# Design review: a minibinder against a Mesorhizobium uracil-DNA glycosylase-like protein

This site asks a binder to handle arginine-rich loops alongside helices that mix charged, aromatic and aliphatic side chains. Covering such a surface strips water from polar groups, which then need new partners. The target is a uracil-DNA glycosylase-like domain-containing protein from Mesorhizobium, and the binder is a helical miniprotein of 94 residues. All structures and binding effects here are computed, not measured.

Target sequence: MDAAEVIVEAIRQIPSGSGLFNHYESYEAACEDADAPKLRRHNLGLYVRSFIERQPADLWIAEAPSRYGARWSGVPFTHQGNLKEMAEMLGLPNSFAVPTRDPESGASRTSLAIWEIFPRPMPLLWNVVMLHPFKLRNGQIRNAETTREHHELCRESLTLVLDTFRPKRIIAIGSVSAKALGRMGVPVRQVAHPRRNRHHLFWADMKKLGIGRSCSPF

Starting binder: EELTPEEEEKFQKILEKVLELMRKIEEEEEKSDEEDEDENLEINRYLAIIIKQLRGLRKSQLKRVIKALKKNFPGSEDAKYVIFFAEFYIELRQ

Each mutant is built on the best design so far. Changed residues belong to the binder, and the partners they touch belong to the target.

## 1. Leu41Pro, Tyr81Trp, Phe85Ser, Tyr89Phe

Leu41, in binder helix 2, rests against target Tyr68. In helix 4, Tyr81 contacts Arg109 and His199, Phe85 covers Leu112, Ala113 and Glu116, and Tyr89 hydrogen-bonds to Glu116. The mutant's predicted affinity is higher than the starting design's, and all four changes carry forward.

Trp81 reaches additionally to Ala113, Pro194 and Arg196, Ser85 takes over hydrogen bonding to Glu116, and Pro41 keeps the Tyr68 contact. The broader indole may help, but no change is isolated.

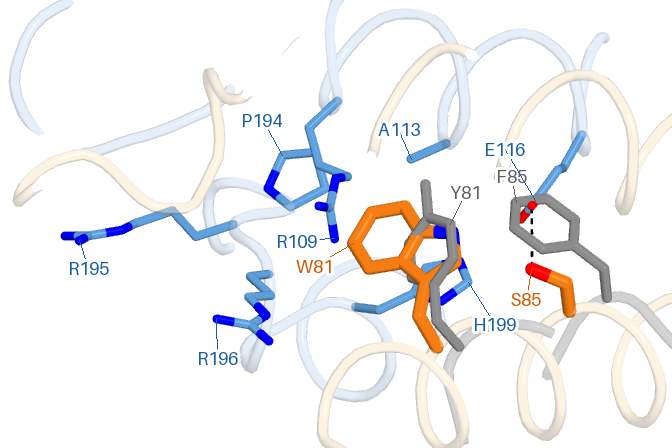
Tyr81Trp and Phe85Ser near target Arg109, Glu116 and His199, with old side chains gray, new ones orange and target residues blue. Throughout, dashed lines are the polar contacts of just the one model drawn; the description keeps to bonds found in a majority of the models.

## 2. Glu35Trp, Asp38Ala, Asp78Tyr, Phe84Met

In the binder's acidic loop, Glu35 pairs with target Arg137 and Asp38 bonds to the Arg196 backbone. In helix 4, Asp78 pairs with Arg109 and Arg196, while Phe84 lies against His199 and His200. The computed effect on binding is a large reduction.

No reliable pose emerges. Removing three carboxylates that face arginines is a plausible cause.

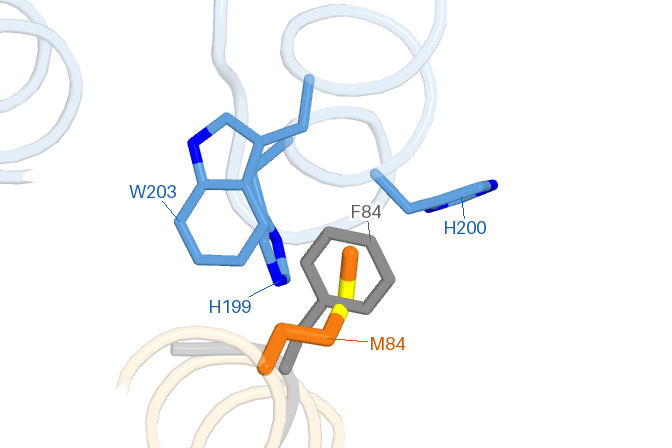
Phe84Met beside target His199, His200 and Trp203.

## 3. Asp78Trp, Phe89Asn, Leu92Asp

Along helix 4, Asp78 forms its arginine salt bridges, while Phe89 and Leu92 graze target Glu116 and Gly212, respectively. Relative to the best design so far, modelled binding deteriorates.

Trp78 leans on Arg109, and Asp92 meets Arg213. These contacts probably fail to repay the lost charge pairing.

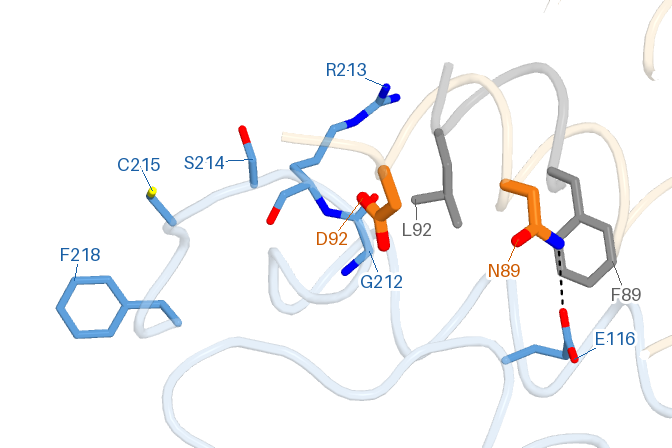
Leu92Asp and Phe89Asn near target Glu116, Gly212 and Arg213.

## 4. Leu47Asp, Ile51Tyr, Arg55Gln

In helix 2, Leu47 sits against target Arg109 and Leu112, Ile51 brushes Glu116, and Arg55 contacts Phe218 and the Trp115 backbone. The predicted binding outlook is strongly negative.

The binder cannot be placed with confidence. Burying a charge in place of Leu47 may be costly, though either other change could contribute.

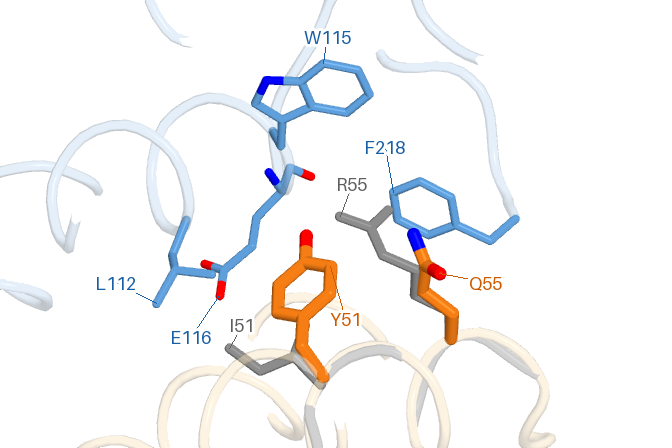
Ile51Tyr and Arg55Gln laid onto the earlier pose, near target Trp115, Glu116 and Phe218.

## 5. Arg93Glu

Arg93, at the end of helix 4, has no lasting target contact. The computed affinity roughly equals that of the best design so far, and the change is not kept.

Glu93 also finds no partner, which likely explains why reversing the charge matters so little.

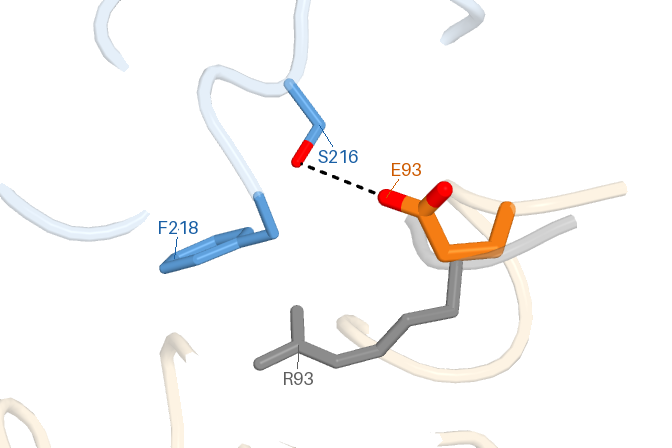
Arg93Glu with target Ser216 and Phe218.

## 6. Leu47Gly

Leu47 supplies nonpolar contact with target Arg109 and Leu112. With glycine there, the binder is expected to grip the target far worse.

No dependable pose remains. This single change shows that the position matters, probably because glycine both removes packing surface and loosens helix 2.

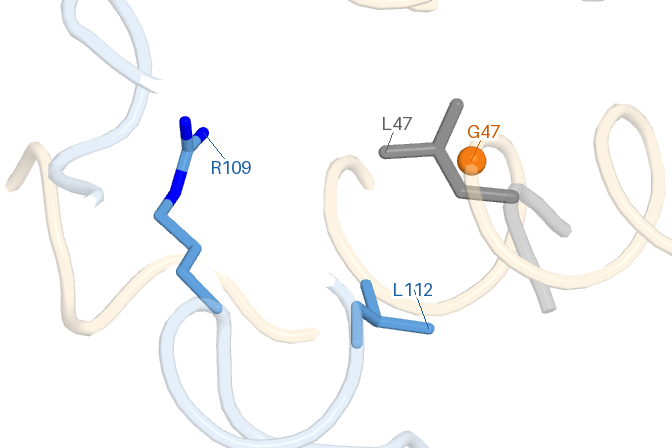
Leu47Gly opposite target Arg109 and Leu112.

## 7. Glu29Asp, Pro41Phe, Asn44Asp, Phe84Pro

Glu29, in helix 1, pairs with target Arg196, and Pro41 touches Tyr68. Asn44 hydrogen-bonds to Arg109 and the Ala107 backbone, and Phe84 meets His199 and His200. Predicted affinity is far lower.

Without a trustworthy pose, contacts cannot explain the loss. Proline within helix 4 is one suspect, since it interrupts helical hydrogen bonding.

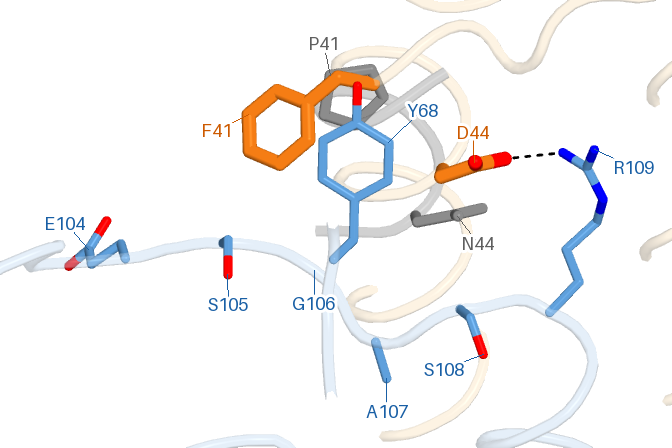
Asn44Asp and Pro41Phe near target Tyr68, Ala107 and Arg109.

## 8. Glu29Trp

Glu29 makes a salt bridge to target Arg196. The modelled effect on binding is about neutral, so glutamate stays.

Trp29 lies against the same arginine. Either packing substitutes for charge pairing, or this contact contributes little.

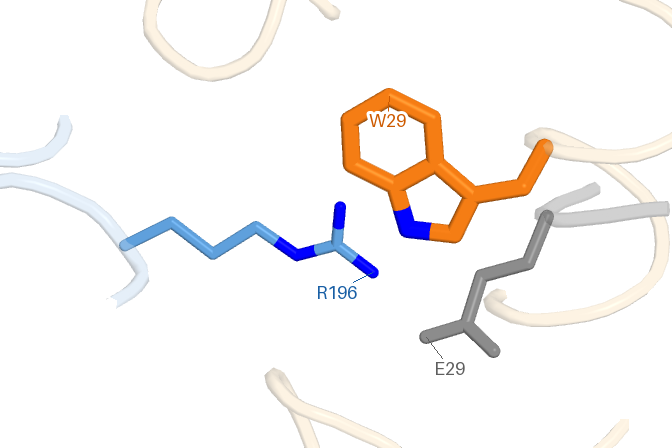
Glu29Trp beside target Arg196.

## 9. Asp38Gln, Leu47Lys, Phe84Trp

Asp38 holds the target's Arg196 backbone, Leu47 contacts Arg109 and Leu112, and Phe84 touches His199 and His200. Computed binding deteriorates sharply.

No convincing complex forms. Lys47 would put a positive charge beside Arg109 just as the binder loop loses an acid, a likely mismatch.

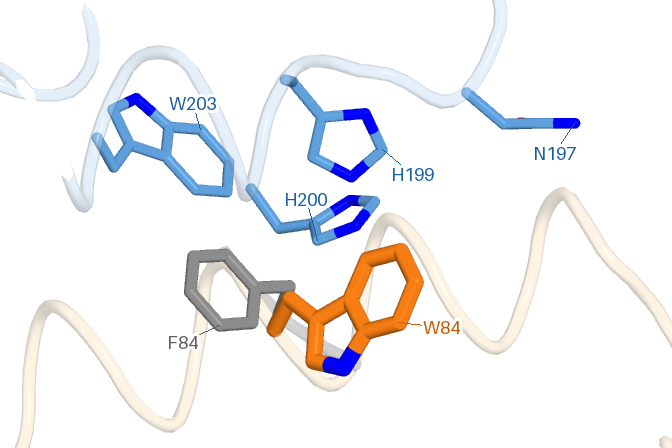
Phe84Trp near target Asn197, His199 and His200.

## 10. Glu39Ala, Arg45Lys, Phe84Tyr, Phe89Asp

Phe84 rests on target His199 and His200. The other contacts are glancing, including Glu39 with Ser108, Arg45 with Glu104, and Phe89 with Glu116. The predicted outlook is roughly neutral, and nothing carries forward.

Tyr84 keeps the histidine contacts. The pose shifts, and binder Glu37 bonds to the Arg196 backbone as salt bridges to that arginine disappear, perhaps an even trade.

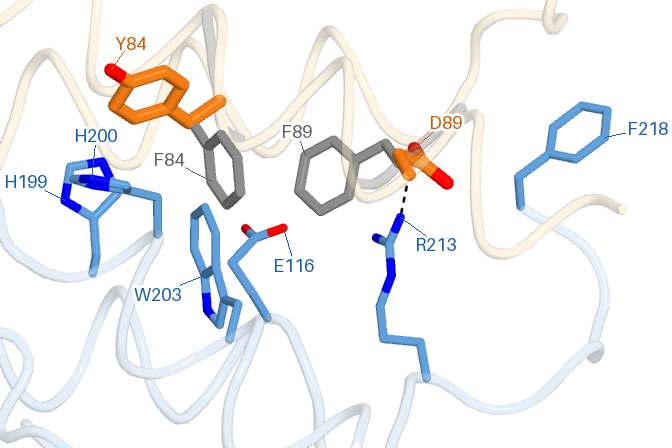
Phe84Tyr and Phe89Asp near target His199, His200 and Arg213.

## 11. Phe84Lys

Phe84 presents a nonpolar ring to target His199 and His200. The modelled affinity with lysine exceeds that of the best design so far, and Lys84 is kept.

Lys84 still touches His200 and hydrogen-bonds to the Asn197 backbone. The pose shifts, with binder Glu77 bonding to target Asn197 and binder Arg55 pairing with target Glu116. A flexible donor seems to suit this polar patch, though the repositioning may share the credit.

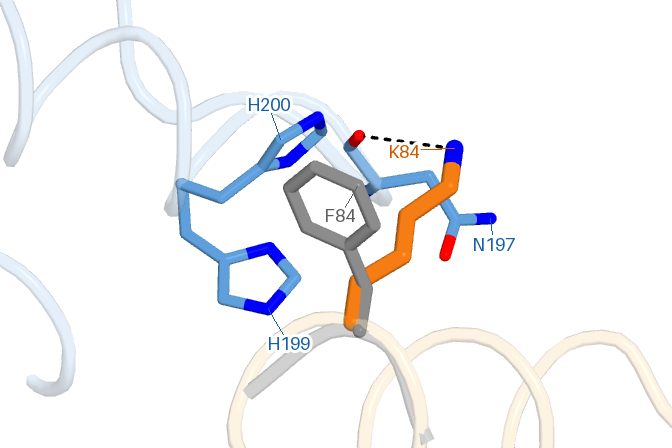
Phe84Lys near target Asn197, His199 and His200, with the old binder laid onto the new pose.

## 12. Glu35Asn, Arg55Lys, Lys84Trp, Phe89Trp

Glu35 now lacks a steady partner. Arg55 pairs with target Glu116, Lys84 bonds to Asn197, and Phe89 contacts Trp203 and Phe218. This binder is predicted to hold the target less well.

Trp84 covers Asn197, His199 and His200 without lysine's hydrogen bond, and binder Glu77 and Trp81 also lose bonds to Asn197. Bulk may be a poor substitute for that network, and Lys55 also lacks the Glu116 salt bridge.

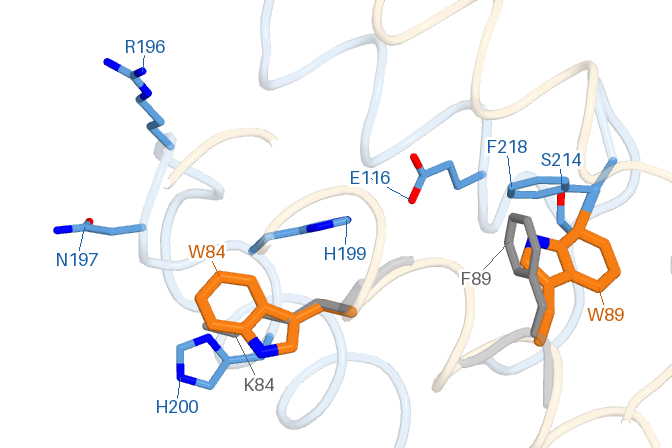
Lys84Trp and Phe89Trp near target Glu116, Asn197 and His199, with the old binder laid onto the new pose.

## 13. Asp36Glu, Leu47Phe, Arg55Asn, Trp81Ala

Asp36 skims target Arg142, Leu47 touches Arg109, and Arg55 pairs with Glu116. Trp81 spans Arg109, Asn197 and His199. Computed affinity is much lower.

The binder has no reliable placement. Losing the indole probably leaves a central gap, although position 47 is also sensitive.

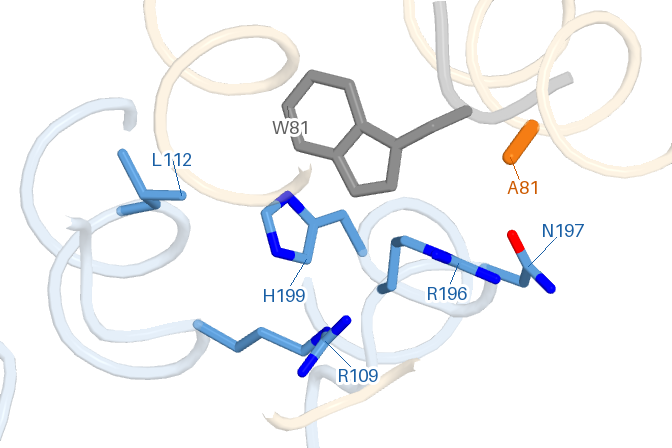
Trp81Ala among target Arg109, Asn197 and His199.

## 14. Glu77Asp, Lys84Arg, Ser85Leu, Leu92Gly

Glu77 and Lys84 hydrogen-bond to target Asn197, Ser85 bonds to His199, and Leu92 lies against Lys207 and Phe218. The predicted effect on binding is a steep reduction.

The pose moves and these hydrogen bonds vanish. Arg84 rests on His199, Leu85 meets Glu116 and Trp203, and Gly92 makes almost no contact. Preserving charge at 77 and 84 appears insufficient when reach and neighbouring packing also change.

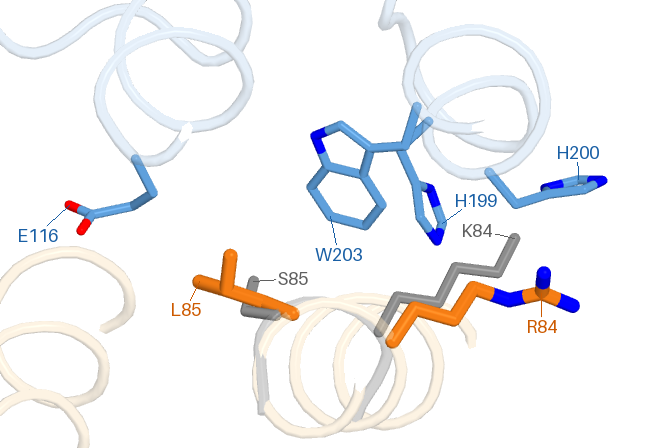
Lys84Arg and Ser85Leu near target Glu116, His199 and Trp203, with the old binder laid onto the new pose.

## 15. Arg55His, Gly56Asn, Phe88Tyr

Arg55 contacts target Glu116 and Pro217, Gly56 has no steady partner, and Phe88 touches Trp203, Ala204 and Phe218. Modelled binding improves, and all three changes carry forward.

His55 hydrogen-bonds to Glu116 and fits against Pro217 and Phe218. Tyr88 keeps the Trp203 contact, while Asn56 stays unengaged. Binder Asp36 also gains a salt bridge to target Arg195. Histidine's compact polar ring may suit its mixed surroundings, but its share is unresolved.

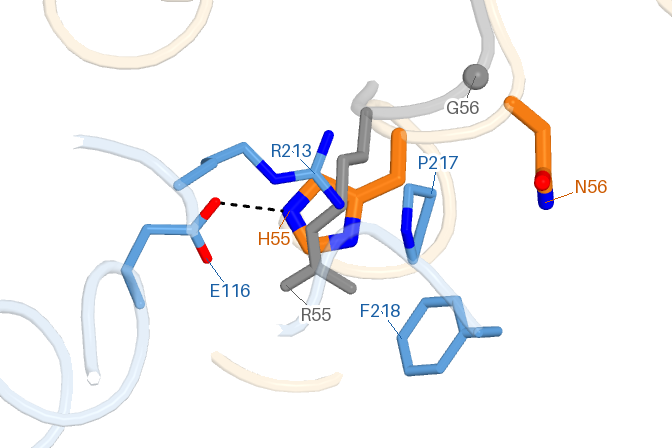
Arg55His and Gly56Asn near target Glu116, Pro217 and Phe218.

## 16. Glu39Leu, His55Arg, Tyr88Phe

Glu39 now hydrogen-bonds to target Asn143, His55 engages Glu116, Pro217 and Phe218, and Tyr88 rests on Trp203. The computed outlook is strongly negative.

Leu39 turns to Tyr68, and binder Asp38 loses its bond to the Arg196 backbone. Arg55 pairs with Glu116 but approaches positively charged Arg213. Weaker loop anchoring and lost histidine packing may both contribute.

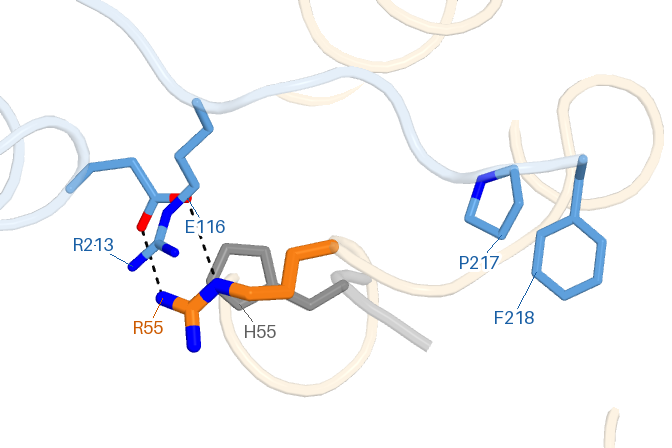
His55Arg near target Glu116, Arg213 and Phe218.

## 17. Glu39Leu, His55Arg, Lys80Asp, Tyr88Phe

Glu39, His55 and Tyr88 start from the same contacts, and Lys80 in helix 4 lightly touches target Asn197. Predicted affinity trails far behind that of the best design so far.

Asp80 bonds to Asn197, and Leu39 settles among Arg67, Tyr68, Arg142 and Asn143. However, binder Asp38 loses its bonds to Arg109 and Arg196. Repulsion from Arg213 is not seen here, so it is unlikely to explain both this result and the previous one.

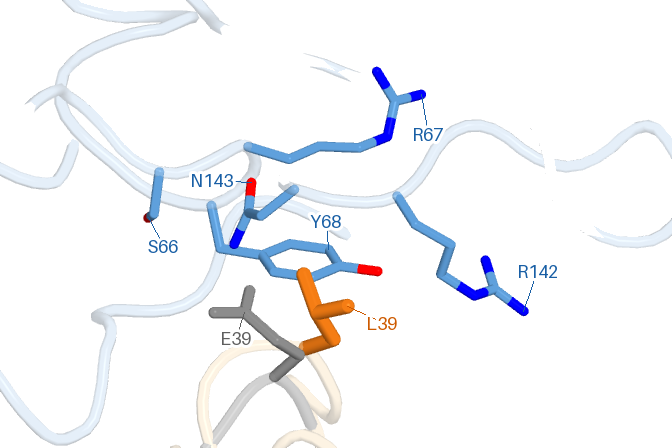
Glu39Leu among target Arg67, Tyr68, Arg142 and Asn143.

## What this target wants from a binder

The best design overall is mutant 15, predicted to bind far better than the start. It carries Leu41Pro, Arg55His, Gly56Asn, Tyr81Trp, Phe84Lys, Phe85Ser, Phe88Tyr and Tyr89Phe.

Final binder: EELTPEEEEKFQKILEKVLELMRKIEEEEEKSDEEDEDENPEINRYLAIIIKQLHNLRKSQLKRVIKALKKNFPGSEDAKWVIKSAEYFIELRQ

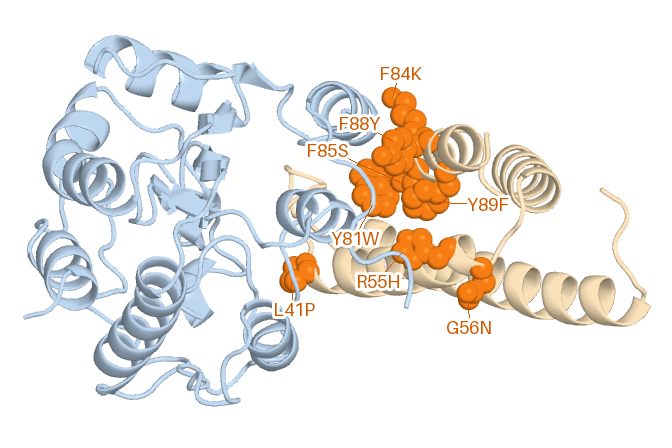
The final complex, with the target pale blue, the binder pale orange and side chains that differ from the start as orange spheres.

The predictions favor surrounding target Arg109 with binder acids at 38 and 78, a hydrogen-bonding Asn44, and packing from Leu47 and Trp81. The binder's acidic loop, from 34 to 39, complements the neighbouring arginines.

Near target Asn197 and His199, they favor hydrogen bonds from binder Glu77, Trp81, Lys84 and Ser85. Binder His55 offers a polar ring to target Glu116, and binder Tyr88 an aromatic face to target Trp203. Support is most direct for Leu47 and Lys84, each tested by a single change. The other preferences are inferred from contacts and combined changes.

The predictions argue against glycine at 47 and, less directly, against charge at 47, a small residue at 81, proline within helix 4, or removing the acids at 38 and 78. Binder positions 29 and 93 tolerate the single changes tried, whereas mutants that trade the central polar bonds for extra packing are predicted to bind worse.